The target was Cupin, from Bacteroidota: MSKEKEPTQEVEYQKSKVFIVVEIIEYIPNSVLIKTIIKKSTGNVSAVSFDTGETLMEKISPFDTFIQVIDGKAEVLINDVSNHLDTGQSIIIPAHSRNTIKANVRFKMISTIIKSGYEEVS

The starting antibody Fv, with its heavy chain (HC) and light chain (LC) each numbered sequentially, was: VH: EVQLVQSGAEVKKPGESLKISCKGSGYTFTKFDIGWVRQMPGKGLEWMGIIFIGPSSTRYSPSFQGQVTISADKSITTAYLQWSSLKASDTAMYYCARWGDAIPYLYWGQGTLVTVSS VL: DIVMTQTPLSSPVTLGQPASISCRSSQSLQYLGGDDLLSWLQQRPGQPPRLLIYDASKRLSGVPDRFSGSGAGTDFTLKISRVEAEDVGVYYCMQSEAIPFTFGGGTKVEIK

Structure prediction before any mutation:
Amino acid sequence: MSKEKEPTQEVEYQKSKVFIVVEIIEYIPNSVLIKTIIKKSTGNVSAVSFDTGETLMEKISPFDTFIQVIDGKAEVLINDVSNHLDTGQSIIIPAHSRNTIKANVRFKMISTIIKSGYEEVS
Amino acid sequence: EVQLVQSGAEVKKPGESLKISCKGSGYTFTKFDIGWVRQMPGKGLEWMGIIFIGPSSTRYSPSFQGQVTISADKSITTAYLQWSSLKASDTAMYYCARWGDAIPYLYWGQGTLVTVSS
Amino acid sequence: DIVMTQTPLSSPVTLGQPASISCRSSQSLQYLGGDDLLSWLQQRPGQPPRLLIYDASKRLSGVPDRFSGSGAGTDFTLKISRVEAEDVGVYYCMQSEAIPFTFGGGTKVEIK
């Protein structure tokens, strides 16, 4: 009945080896693909590819998200305000904002989330 | 210590207005958000909406959009849930909960029982 | 809206035996390659809900280590390795990846 469930182990990208970020992730038809570069309890850096027409649903994060377009063009809506980014452009999606990321044409980006502002745990 | 203290139980009639409160203490109020959750008698939890305290913006579940108003007063570190005209179907326990940051601790108020009957 | 499907609805368990609760989401709960934004809550009879696990597997300080969360993407599990009398209550999964946030239907854990 159900497919075998396996834990997803996101392996960080190989350290101490030079790489070209746009080359570590491919476009997959009708897909958004995410590849981990760095993942720690305090933040993550990921490469993301969007095939043409793909959209990440509206999100709200408690953290700032830094977006860098490394191939193609992205549309990033922040509280319903459209921002168009070409290759080489970046934007910070503020914490607690509604955001939508759309691929009117396919694109690749790097996302960086730094989980700071942690209040005291007592 | 972080605390969310809600206003006391309410007994109301259909058509009456009501505003219940959730006072936060023990933390910087504007660095966190307050969500509201309904639990009808004998039922599960339903997310109603959230106020993002810092930017003073609100979002509602579609089921509750237009049915309630969520607000806050930063000067007294208090969030509110408000009805302009109660219905018998609003009878439920209402919880507020603090929404987090890097390591979110979801703290809950003690609940406010609202009973609406003719 | 992200639908959260929780099973079983009721889990009567012999004291000291394990319990396992499943939660399935209609969409991935992982935000941009970060953590899975899935929480587990416990509601003891007559009490408000209490956070046990956040980010799918991170146990809150003060929660007994017999509680563990696992899973990723769309499939998540809460396990209680040895159920104690104080564990009686209703357990909910909740996603906070997308507005509106949504809960699973709940699983009642009880001693048989």

All structures and binding outcomes described here were predicted by computation rather than measured.

## Trial 1: HC G100E

The mutation G100E, in CDR-H3, left the modelled interface about as good as before. HC Gly100 had grazed target Pro62 and His96, whereas the glutamate found no steady partner. The pose shifted, bringing HC Trp99 against target Pro62 and letting LC Tyr31 hydrogen-bond to target Asn99, but without net benefit. The starting design remained the template.

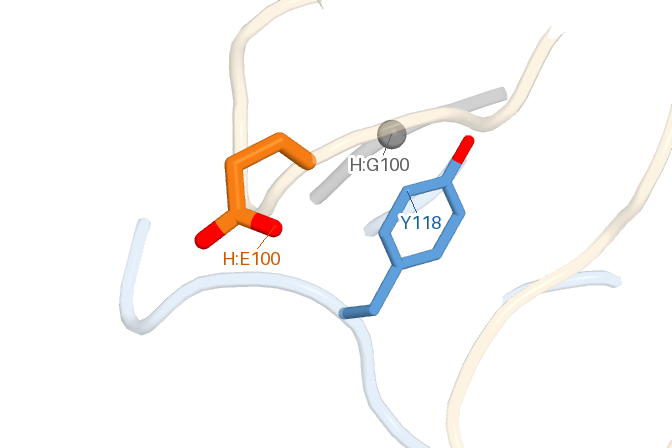
HC G100E is shown near target Tyr118, with the old residue in gray, the new side chain in orange and target residues in blue. The close-ups each come from a single predicted structure, whose polar contacts are dashed; a bond that most other predictions lack is treated as absent in the text.

## Trial 2: LC G34W

In CDR-L1, G34W was computed to be neutral. The glycine's backbone hydrogen bond to target Lys39 gave way to tryptophan packing against target Gly43, Asn44, Phe63, Ile113 and Lys115. Losses elsewhere, including the salt bridge between LC Asp55 and target Lys115, may have offset that packing. The template was unchanged.

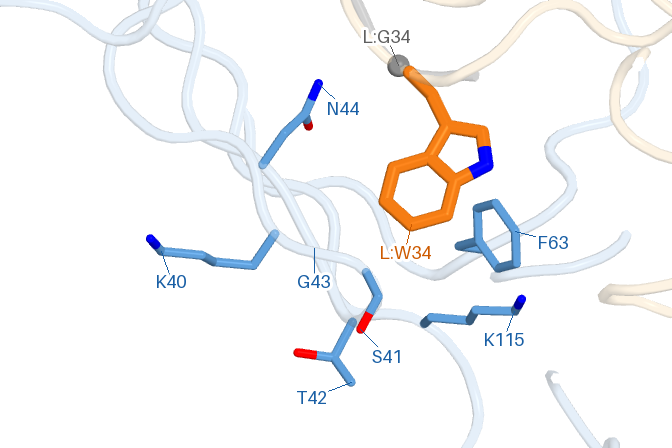
LC G34W is shown with target residues including Gly43, Asn44, Phe63 and Lys115.

## Trial 3: HC D33V

The modelled interface improved with D33V in CDR-H1. The aspartate had hydrogen-bonded to target His96, which the valine only brushed. However, HC Phe32 now packed against that histidine, HC Ile50 reached target Ile60, and LC Tyr31 gained a hydrogen bond to target Ser61. Partly burying a carboxylate may have cost more than its hydrogen bond repaid. This variant became the template.

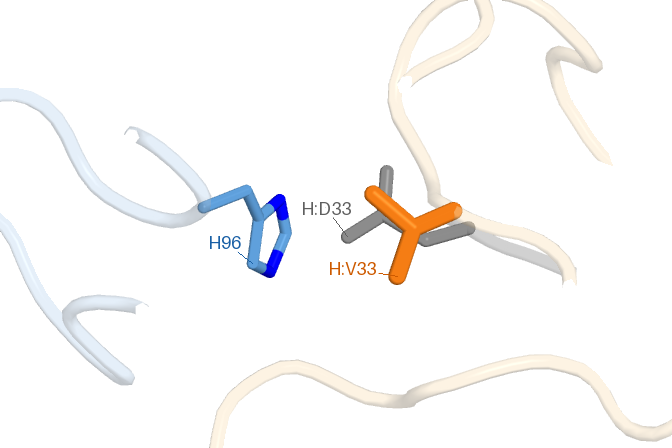
HC D33V is shown beside target His96, with the old binder overlaid on the new pose.

## Trial 4: LC E97V

E97V, in CDR-L3, was computed to be unfavorable and was not kept. The glutamate had formed a salt bridge with target Lys59. Valine could lie against the lysine but could not balance its charge, which probably explained the decline. The contacts of HC Lys31 and Phe32 with target His96 also disappeared.

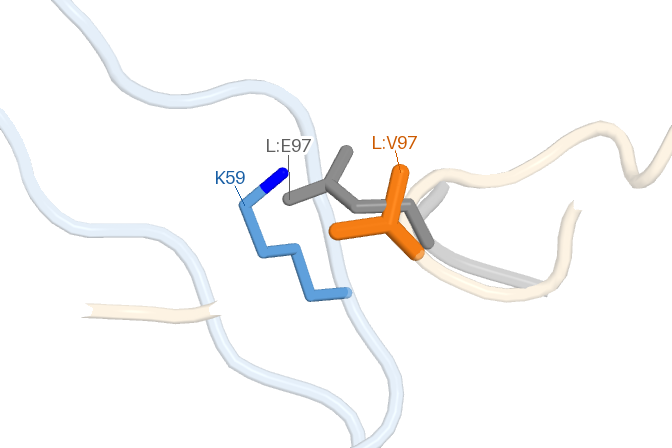
LC E97V is shown beside target Lys59.

## Trial 5: HC A102S

With A102S in CDR-H3, the modelled interface held steady. Alanine and serine both rested against target Phe63, and the added hydroxyl made no new hydrogen bond to the target. Either small side chain seemed to fit beside the ring, and the template kept its alanine.

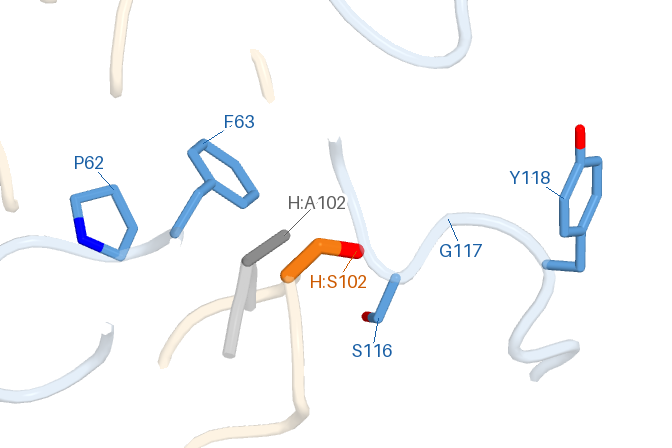
HC A102S is shown with target Pro62, Phe63, Ser116, Gly117 and Tyr118.

## Trial 6: HC V33P

Back in CDR-H1, V33P was computed to be favorable. Like valine, proline made only glancing contact with target His96, but the contacts around it changed. HC Trp99 packed against the histidine and HC Asp101 formed a backbone hydrogen bond to it, replacing contacts from HC Lys31 and Phe52, while HC Ile50 left target Ile60. Proline restricts the backbone, so it may have acted by positioning the neighboring loops. The mutation was carried forward.

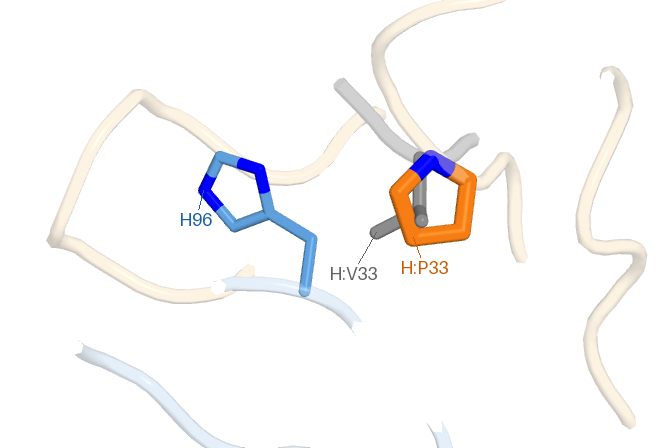
HC V33P is shown next to target His96.

## Trial 7: HC I103S

I103S, in CDR-H3, improved the modelled interface. The isoleucine had only skimmed target Glu119 and Glu120, while serine packed against Glu119 and made a backbone hydrogen bond to it. HC Ala102 and LC Leu60 engaged the same glutamate, and HC Pro55 reached target Asn79. Removing a bulky hydrophobic side chain plausibly let this acidic target loop approach the binder's backbone. The serine joined the template.

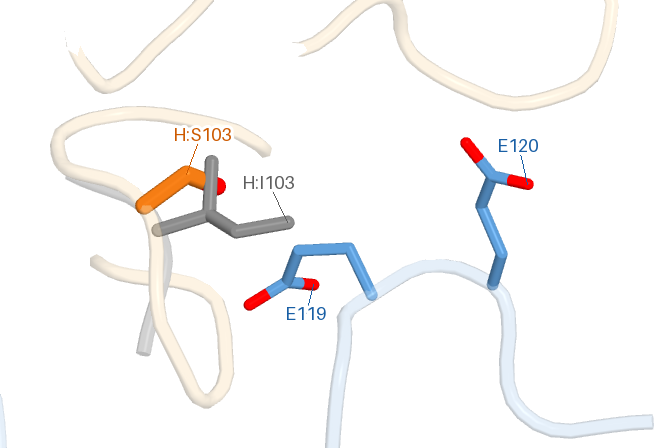
HC I103S is shown with target Glu119 and Glu120.

## Trial 8: LC D35Y

The modelled interface deteriorated sharply with D35Y in CDR-L1. The aspartate's salt bridge to target Lys115 was replaced by tyrosine packing against target Phe63 and Lys115. Nearby, LC Tyr31 lost its hydrogen bond to target Ser61 and its contact with target Pro62. The ring was apparently a poor substitute for the charge and may have crowded the loop. The template retained aspartate.

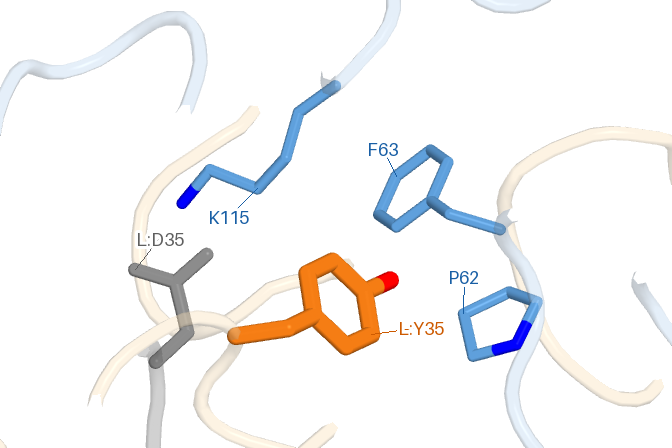
LC D35Y is shown with target Pro62, Phe63 and Lys115.

## Trial 9: LC G33L

G33L, also in CDR-L1, was computed to be strongly unfavorable and was discarded. The glycine had lain lightly against target Ile34, Thr36, Lys39, Asn44 and Ser46, of which leucine brushed only Ile34. Neighboring LC Leu32 lost its backbone hydrogen bonds to target Asn44 and Ser46. Glycine's small size or flexibility probably allowed the loop to sit close enough to make those bonds.

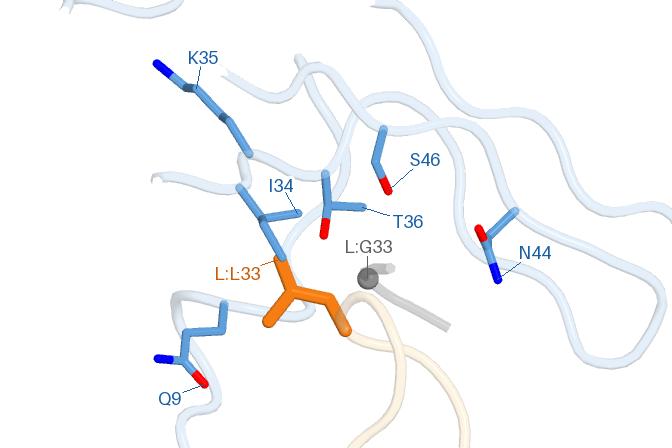
LC G33L is shown with target residues including Ile34, Thr36, Asn44 and Ser46.

## Trial 10: LC L32N

With L32N in CDR-L1, the modelled interface deteriorated. The backbone hydrogen bonds to target Asn44 and Ser46 survived, and HC Ser103 even gained a hydrogen bond to target Glu119, so the contacts did not explain the result. Possibly a polar amide was less suited than leucine to the surroundings of target Ile34, Met109 and Ile113. Leucine stayed in the template.

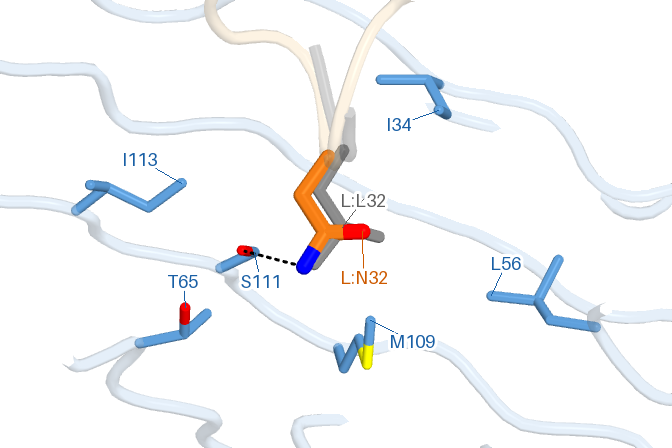
LC L32N is shown among target Ile34, Leu56, Thr65, Met109, Ser111 and Ile113.

## Trial 11: LC G34T

The CDR-L1 mutation G34T was computed to be unfavorable and was not adopted. Threonine preserved the backbone hydrogen bond to target Lys39 and added packing against target Asn44 and Ile113. However, hydrogen bonds from LC Gln30 to target Glu10 and from LC Leu32 to target Asn44 were lost. Since the larger tryptophan had been tolerated in an earlier template, size alone was an unlikely cause. Threonine's branching next to the backbone may have distorted the loop.

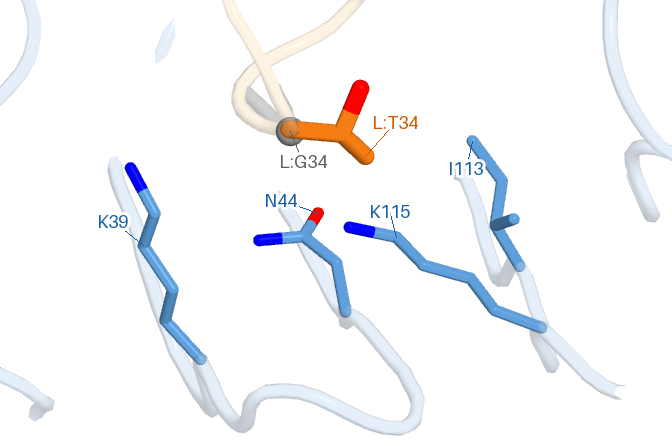
LC G34T is shown with target Lys39, Asn44, Ile113 and Lys115.

## Trial 12: LC F101Y

F101Y, in CDR-L3, caused the modelled interface to deteriorate. Both rings packed against target Ile60, and HC Trp99 gained contact with target Pro62, leaving no obvious explanation. The added hydroxyl found no target partner and may have been costly to bury. The template kept phenylalanine.

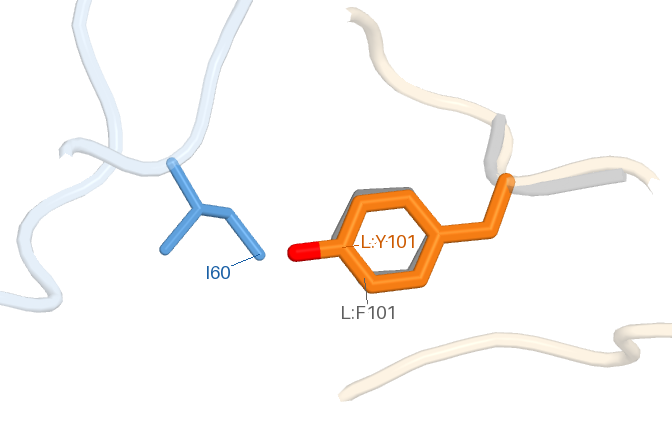
LC F101Y is shown beside target Ile60.

## Trial 13: HC F32T

In CDR-H1, F32T made no appreciable difference to the modelled interface. Threonine leaned against target His96 as phenylalanine had, suggesting that this contact did not require an aromatic ring. The template stayed the same.

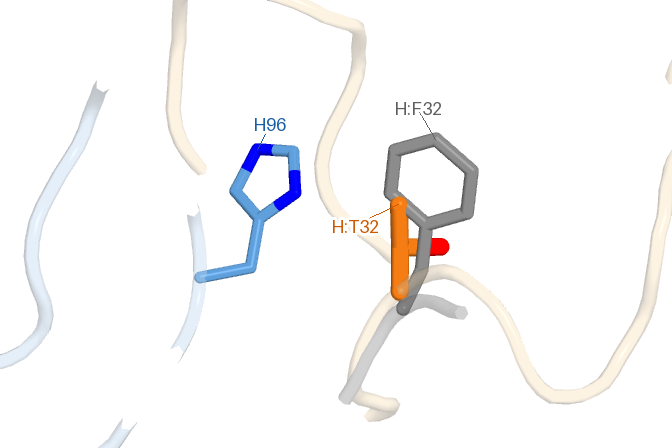
HC F32T is shown beside target His96.

## Trial 14: LC I99D

I99D, in CDR-L3, was computed to be highly unfavorable and was set aside. Isoleucine had packed against target Glu58, Ile60 and Arg98, with a main-chain hydrogen bond to Glu58. Aspartate kept that bond and gained a salt bridge to Arg98, but placed its negative charge close to Glu58. HC Arg59 also lost its salt bridge to target Asp80, and HC Asp101 its backbone hydrogen bond to target His96. Repulsion and these losses probably outweighed the new charge pair.

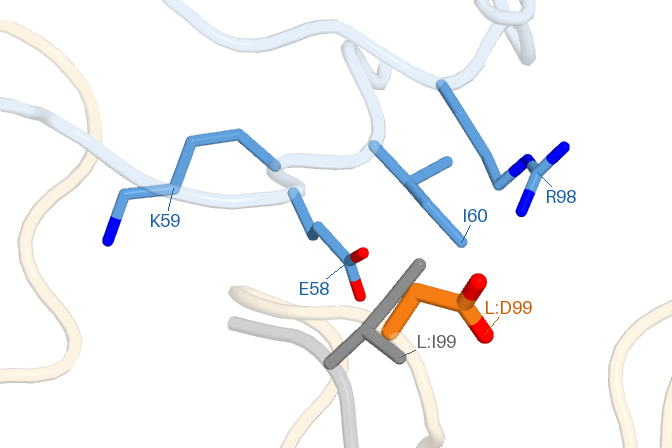
LC I99D is shown with target Glu58, Lys59, Ile60 and Arg98.

## Trial 15: LC I99W

At the same position, I99W made the modelled interface deteriorate severely. Tryptophan retained the main-chain bond to target Glu58 and contact with target Ile60, but no longer packed against target Glu58 or Arg98. HC contacts with target Glu58, Asn79 and His96 were lost as well. Together with the aspartate result, this suggested a site suited to a medium-sized hydrophobic side chain. Isoleucine remained in the template.

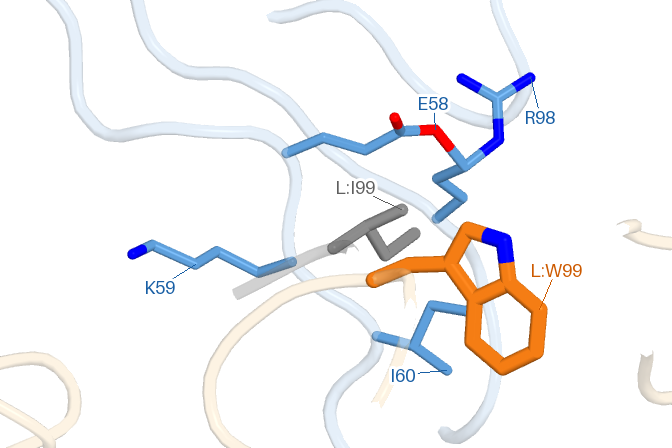
LC I99W is shown with target Glu58, Lys59, Ile60 and Arg98.

## The resulting design

The best design was the variant from trial 7, which carried HC D33P (by way of valine) and HC I103S with an unchanged LC. It was computed to be far more favorable than the start, although its interface was predicted with only moderate confidence.

Its sequence was: VH: EVQLVQSGAEVKKPGESLKISCKGSGYTFTKFPIGWVRQMPGKGLEWMGIIFIGPSSTRYSPSFQGQVTISADKSITTAYLQWSSLKASDTAMYYCARWGDASPYLYWGQGTLVTVSS VL: DIVMTQTPLSSPVTLGQPASISCRSSQSLQYLGGDDLLSWLQQRPGQPPRLLIYDASKRLSGVPDRFSGSGAGTDFTLKISRVEAEDVGVYYCMQSEAIPFTFGGGTKVEIK

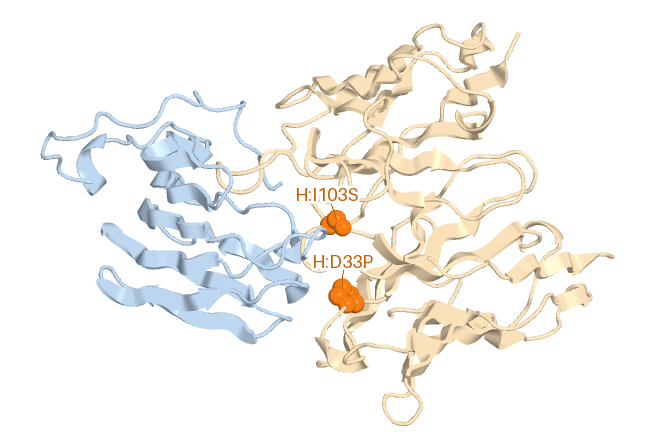
The whole final complex is shown with the target in pale blue, the binder in pale orange, and the side chains from HC D33P and I103S as orange spheres.

## What the predictions favored

On the HC, the predictions favored proline over valine, and valine over aspartate, at position 33 beside target His96. At position 103 they preferred a small, polar serine, with the CDR-H3 backbone engaging target Glu119. Both gains seemed to come largely through the contacts of neighboring residues. HC positions 32 and 102 tolerated threonine and serine, respectively.

On the LC, the predictions favored acidic side chains at positions 35 and 97, opposite target Lys115 and Lys59. They preferred hydrophobic LC Ile99 and Phe101 against target Ile60, and LC Leu32 followed by Gly33 where the backbone met target Asn44 and Ser46. LC Tyr31 and HC Arg59 also made extensive contacts, but were never varied.

The changes to avoid, according to the predictions, were trading the LC salt bridges for packing, adding polarity at LC 32 or 101, and placing bulk at LC 33 or threonine at LC 34. At LC 99, both a negative charge and a large ring were strongly disfavored. Overall, the predictions favored side chains that let the loops lie close to the target while preserving its charge pairs with the binder.